Reading a nanobody interface, one round at a time

The target is a DUF7662 domain-containing protein from bacteria.

Target sequence: MPGKYEPLELYLRAVSDKKNEITLSFTDVERIIGAKLPASAMAHQAWWGNQRDTRNRPQAHAWLSAGFRVDMVNQNGANASVRFIRRTKDSLQNP

Starting nanobody, numbered sequentially along the chain: EVQLVESGGGVVQPGGSLRLSCVASRITVIRRVFAWYRQTPGNQRDWLATIGPADITLYADSVKGRFTVSRDNAKNTVYLQMNSLRPEDTALYYCRDFKDNYWGQGTLVTVSS

Every structure and every verdict on binding below comes from computation, not from a measurement.

Would A54→G plus F98→L be a step backward for this binder? The starting design is the first incumbent. Its A54 sits in the second binding loop, CDR2, against target R31. Its F98 sits in CDR3, packed against target R13 and A14.

Result: No, the predictions call it a step forward, and both mutations are carried forward. L98 keeps R13 and A14 and adds L10, while G54 only grazes R31. Around them, binder W47 and T50 lose hydrogen bonds to the backbone of A14, and Y37 gains one. Leucine is greasy and smaller than phenylalanine, which may suit L10 and A14, but the pair can't be separated.

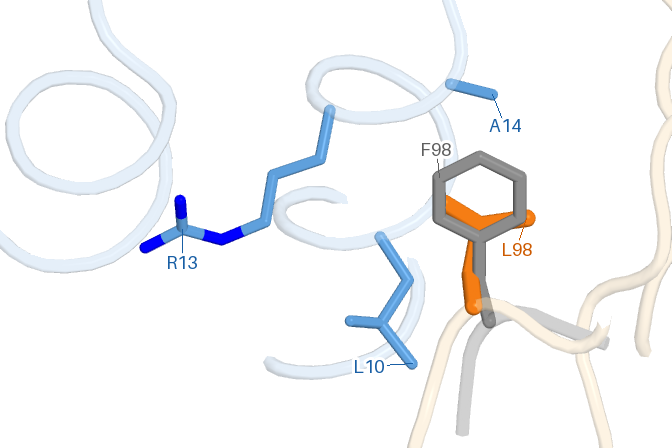
F98→L beside target L10, R13 and A14, with the old side chain gray, the new one orange and the target's residues blue. Each close-up shows one of several predicted models, with close polar atoms joined by dashes; some don't hold up in repeat predictions, and the text doesn't count them.

Is binding gained or reduced with T28→S plus L58→D? T28, in CDR1, has no steady contact with the target. L58, in CDR2, packs against target Y11.

Result: Gained, by prediction, and both mutations stay. S28 still touches nothing steadily, but D58 forms a salt bridge with target K19. A negative side chain facing a positive one is a likely reason for the gain, though the two mutations arrive together. Nearby, P53 now packs on I32, and I56 extends its contacts to D28.

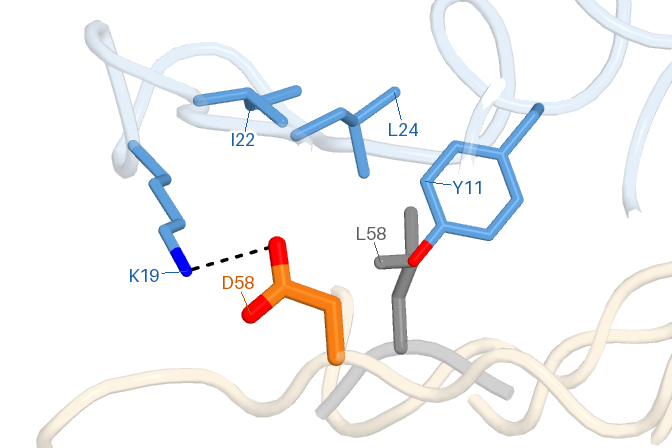
L58→D, with target Y11, K19, I22 and L24.

Imagine a version of this binder that differs from the incumbent only by P53→M plus I56→F. How would its predicted affinity for the target compare? Both positions are in CDR2. P53 rests on target I32, and I56 packs against Y11, D28, R31 and I32.

Result: Much lower than the incumbent's, so neither mutation is kept. The model can't place this variant with confidence, which leaves no new contacts to read. Both new side chains are larger, so crowding is a possible cause.

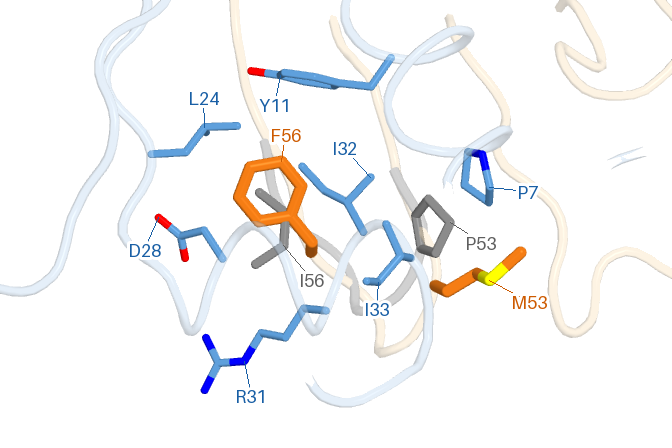
I56→F and P53→M, with target P7, Y11, L24, D28, R31, I32 and I33.

Would I56→L plus L98→V be a step backward for this binder? I56 touches Y11, D28, R31 and I32 on the target; L98 packs on R13 and A14.

Result: Yes, predicted binding worsens, though not drastically, and the incumbent stays. L56 holds all four of its partners. V98 touches L10 and A14 but no longer R13, perhaps because valine is shorter than leucine. Elsewhere, D46 loses its salt bridge with K18, and the backbone of T57 loses its hydrogen bond to Y11. The contacts don't say which mutation costs more.

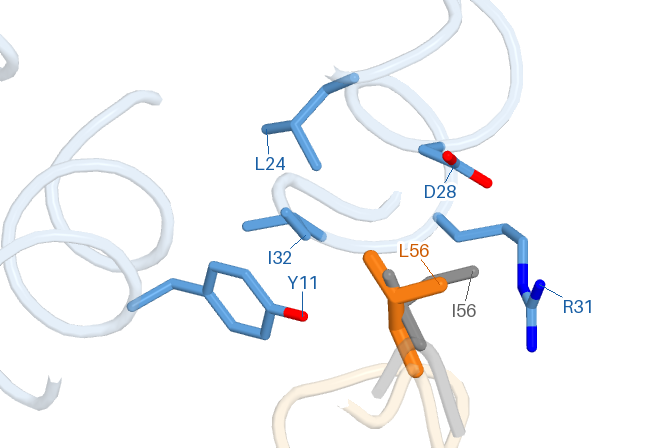
I56→L, with target Y11, L24, D28, R31 and I32.

Is binding gained or reduced with D58→H plus L98→K? In the incumbent, D58 pairs with target K19 through a salt bridge, and L98 packs on target R13 and A14.

Result: Reduced, and by a wide predicted margin; the incumbent stands. No trustworthy pose emerges, so the reason has to come from charge. Histidine lacks the negative charge that answers K19, and K98 would bring a positive charge close to R13, so both changes plausibly hurt.

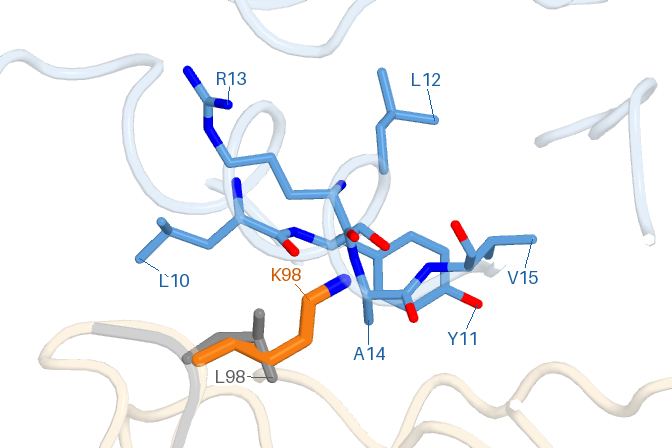
L98→K laid onto the earlier design's pose, with target L10, Y11, L12, R13, A14 and V15.

Imagine a version that differs from the incumbent only by R31→S plus D58→N. How would its predicted affinity compare? The binder's own R31, in CDR1, lightly brushes target R31, I32, I33 and G34. D58 holds its salt bridge with target K19.

Result: Much lower, and both mutations are dropped. S31 makes no steady contact. N58 still forms a hydrogen bond to K19, but asparagine is neutral, so the attraction between opposite charges is gone. That probably contributes, though losing R31 may matter too. A new hydrogen bond from W47 to the backbone of A14 doesn't rescue the prediction.

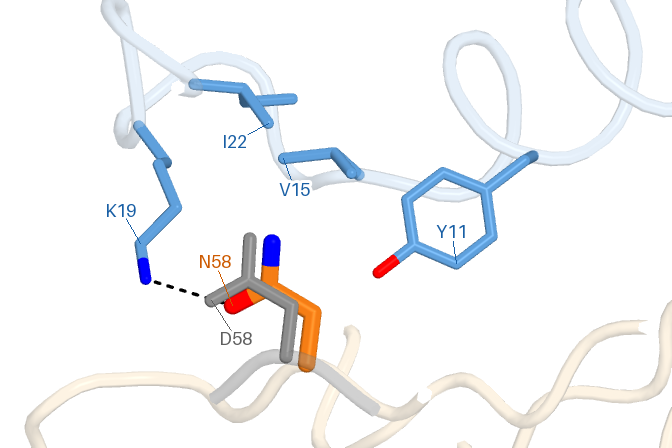
D58→N, with target Y11, V15, K19 and I22.

Would G52→L plus T57→K be a step backward for this binder? Both residues are in CDR2. G52 scarcely meets target Y11, while the backbone of T57 makes a hydrogen bond to it.

Result: Yes, expected binding falls far, and the incumbent remains. L52 gains packing on P7, Y11 and I32, yet the whole binder shifts on the target. K57 has no steady contact, V33 and T50 come away from Y11, and W47 comes away from K19. Glycine has no side chain, so a large one in its place may be what pushes the binder aside. New contacts alone don't make a better design.

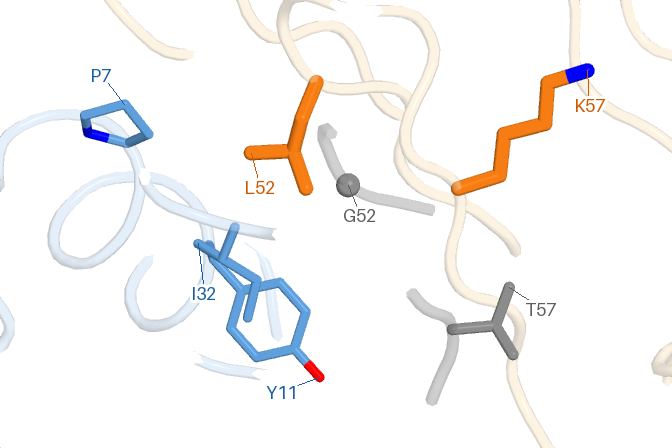
G52→L and T57→K, with target P7, Y11 and I32.

Is binding gained or reduced with D58→L plus L98→F? This round puts the starting residues back at two positions. D58 now pairs with target K19, and L98 packs on R13 and A14.

Result: Reduced, with a large predicted drop, so D58 and L98 stay. L58 packs on V15, K19 and I22, and F98 still covers R13 and A14. Binder D61 picks up a salt bridge with K19, but Y37 and T57 lose their hydrogen bonds to A14 and Y11. Leucine can touch K19 but can't answer its charge, which is a plausible part of the loss.

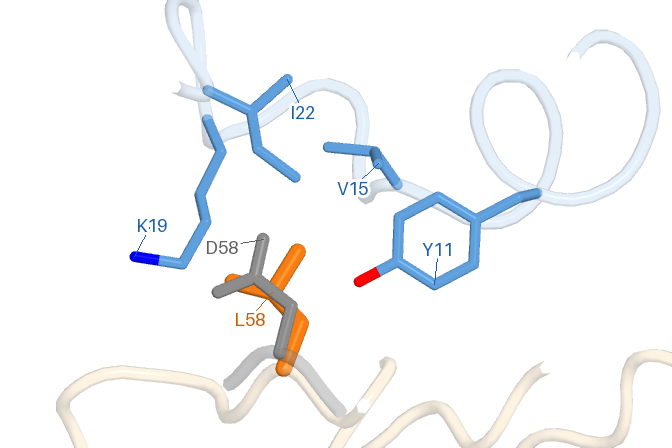
D58→L, with target Y11, V15, K19 and I22.

Imagine a version that differs from the incumbent only by R31→K plus T57→N. How would its predicted affinity compare? Binder R31 brushes target R31, I32, I33 and G34; T57 reaches target Y11 through a backbone hydrogen bond.

Result: Much lower, and the incumbent holds. K31 loses the light contacts, while the backbone of N57 keeps its bond to Y11. Lysine even preserves the positive charge at position 31, so these contacts don't explain so large a drop.

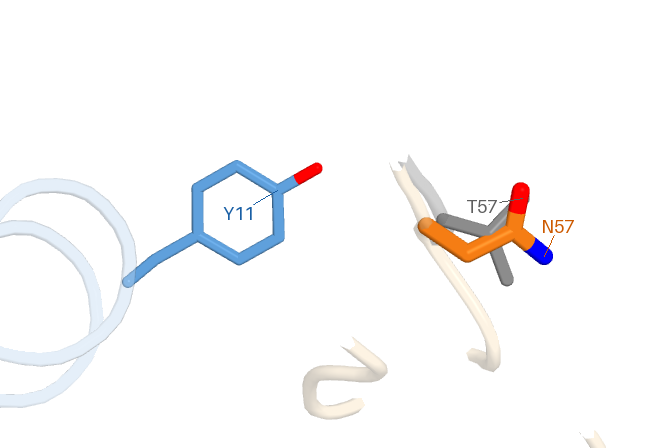
T57→N, with target Y11.

Would T50→L plus K99→V be a step backward for this binder? T50, in CDR2, packs on target Y11 and A14. K99, in CDR3, forms a salt bridge with target E6 and also packs on L10.

Result: Yes, predicted binding is far worse, and neither mutation is adopted. L50 keeps Y11 and A14 and adds V15, but V99 makes no steady contact and the binder shifts. Uncharged valine can't pair with E6, which is a likely cost, though the bulkier L50 may share the blame.

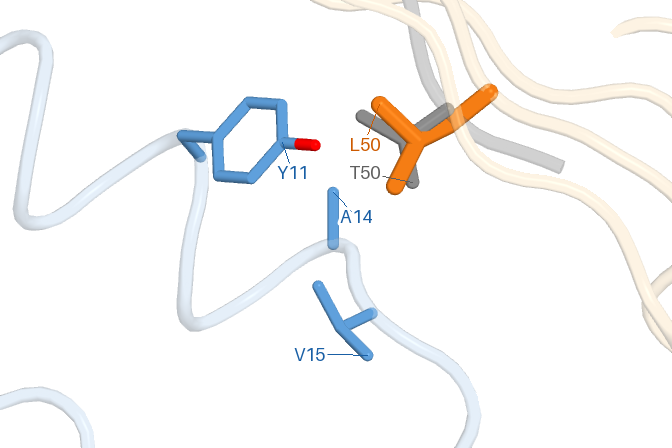
T50→L, with target Y11, A14 and V15.

Is binding gained or reduced with I30→D plus I56→V? I30, in CDR1, has no steady contact with the target. I56 packs on Y11, D28, R31 and I32.

Result: Gained, according to the model, and both mutations join the incumbent. V56 keeps the same four partners as isoleucine, and D30 still touches nothing steadily. The contacts barely change, so they don't explain the improvement or show which mutation brings it.

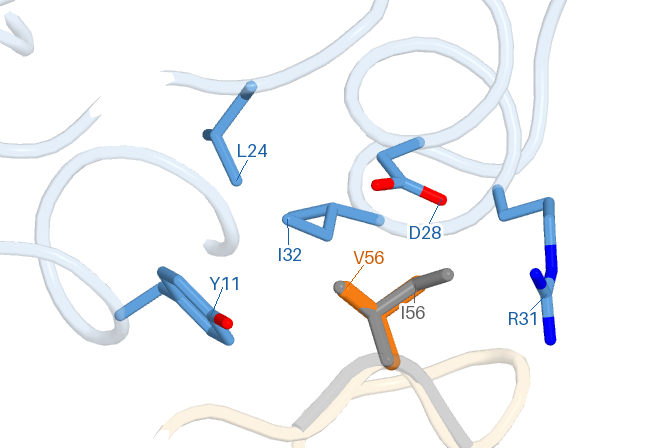
I56→V, with target Y11, L24, D28, R31 and I32.

Imagine a version that differs from the incumbent only by G54→L plus D55→E. How would its predicted affinity compare? The backbone of G54 makes a hydrogen bond to target R31, and D55 lightly touches the same residue.

Result: Much lower, so both glycine and aspartate stay. The model finds no pose it can trust. Glutamate keeps aspartate's negative charge, so the added bulk at position 54 is the likelier problem, though the round doesn't isolate it.

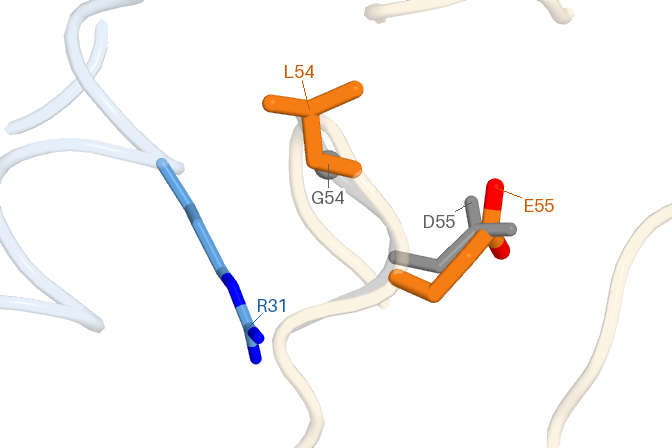
G54→L and D55→E, with target R31.

Would V33→L plus V56→I be a step backward for this binder? V33, in CDR1, packs on target L10 and Y11. V56 touches Y11, D28, R31 and I32, and the mutation there restores an earlier residue.

Result: Yes, a large step backward by prediction, and both valines remain. L33 packs on P7 instead, and I56 keeps only D28 and I32. T50 loses A14, and G54 loses its backbone hydrogen bond to R31. Isoleucine served earlier incumbents at position 56, so the larger side chain at 33 is the likelier disturbance.

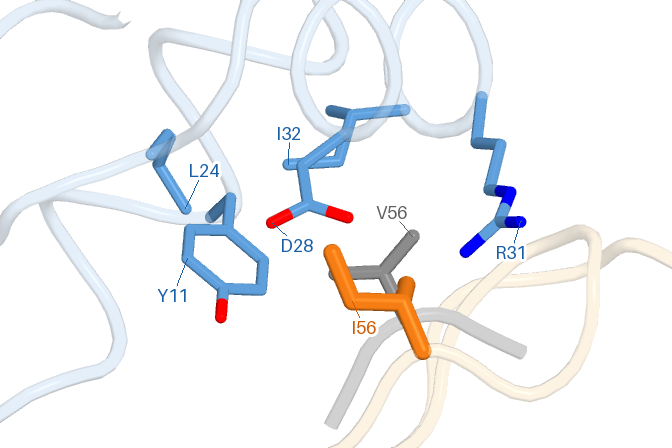
V56→I, with target Y11, L24, D28, R31 and I32.

Is binding gained or reduced with G52→I plus L98→M? G52 just grazes target Y11, and L98 packs on R13 and A14.

Result: Reduced, heavily, in the predictions; the incumbent is unchanged. M98 keeps both partners and adds L10, and I52 packs on I32. Meanwhile V33 and T50 lose Y11, and T50 also loses A14. As with leucine at position 52, bulk in place of glycine may displace the neighbors.

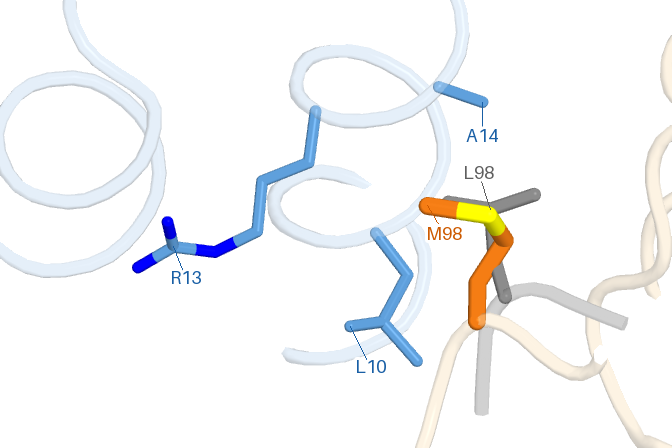
L98→M, with target L10, R13 and A14.

Imagine a version that differs from the incumbent only by V33→W plus D58→R. How would its predicted affinity compare? V33 packs on target L10 and Y11, and D58 holds the salt bridge with K19.

Result: Much lower, and both mutations are rejected. There is no reliable pose to inspect. Arginine would set a positive charge against K19, so repulsion is likely, and tryptophan is also far larger than valine.

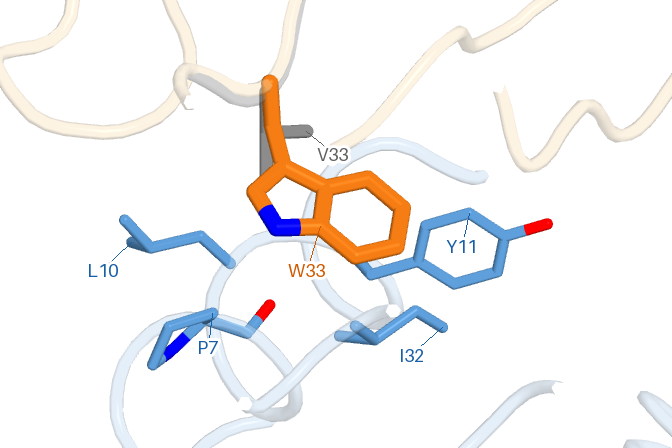
V33→W laid onto the earlier design's pose, with target P7, L10, Y11 and I32.

Would G54→A plus V56→F be a step backward for this binder? G54 gives target R31 a backbone hydrogen bond, and V56 packs on Y11, D28, R31 and I32.

Result: Yes, predicted binding is far worse, and the incumbent stands. A54 only skims R31, without the hydrogen bond. F56 still meets all four partners, but V33 loses Y11, T50 loses A14 and K99 loses L10. The bulk of the aromatic ring may disturb these neighbors, though alanine could contribute.

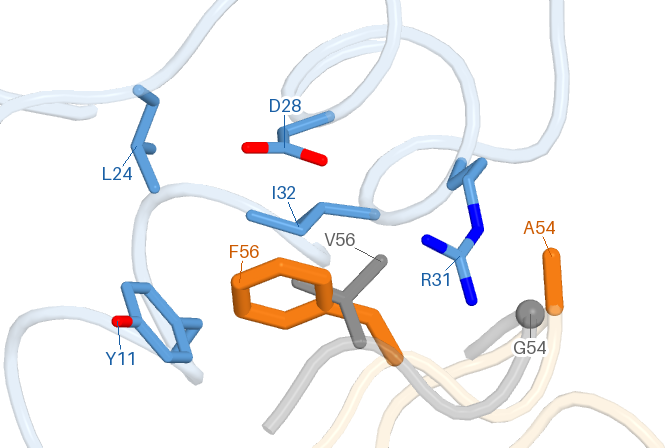
V56→F and G54→A, with target Y11, L24, D28, R31 and I32.

The best design overall is therefore the one reached with I30→D plus I56→V, which also carries A54→G, F98→L, T28→S and L58→D. It is predicted to bind far better than the starting nanobody.

Final sequence: EVQLVESGGGVVQPGGSLRLSCVASRISVDRRVFAWYRQTPGNQRDWLATIGPGDVTDYADSVKGRFTVSRDNAKNTVYLQMNSLRPEDTALYYCRDLKDNYWGQGTLVTVSS

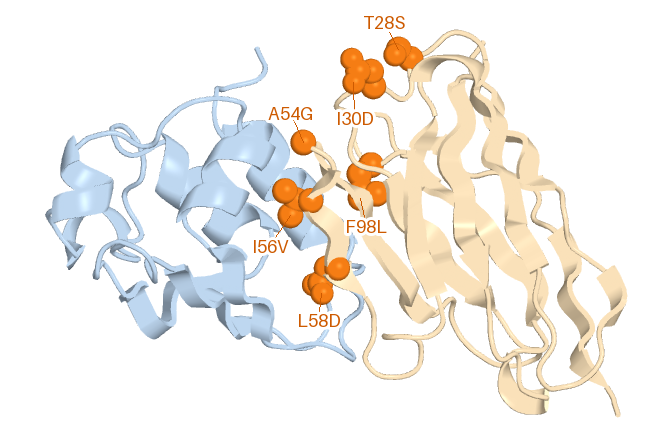
The whole final complex, with the target pale blue, the binder pale orange and the side chains that differ from the start shown as orange spheres.

What does this target want from a binder? The predictions favor charges that answer its own. Position 58 wants an acid facing K19: histidine, asparagine, leucine and arginine all appear in rounds that fall far behind, each alongside another mutation. Position 99 wants a positive side chain facing E6, although only valine is tried against lysine.

Between those charges, the predictions favor compact, greasy side chains. Valine at 33 suits L10 and Y11, and leucine at 98 suits R13 and A14. At 56, valine or isoleucine fits over Y11, D28, R31 and I32, while phenylalanine appears only in rounds that fall far behind. Small residues also seem to matter where the loop runs close to the target: glycine at 52 and 54, and threonine at 50. Arginine at 31 looks worth keeping, though its light contacts don't explain why.

What to avoid is bulk at 33, 52 or 54, lost or reversed charge at 58, and positive charge at 98. Most of these lessons come from paired mutations, so they are best held as strong hints. A variant can also gain contacts and still be predicted to bind worse, so it pays to check what the neighbors lose.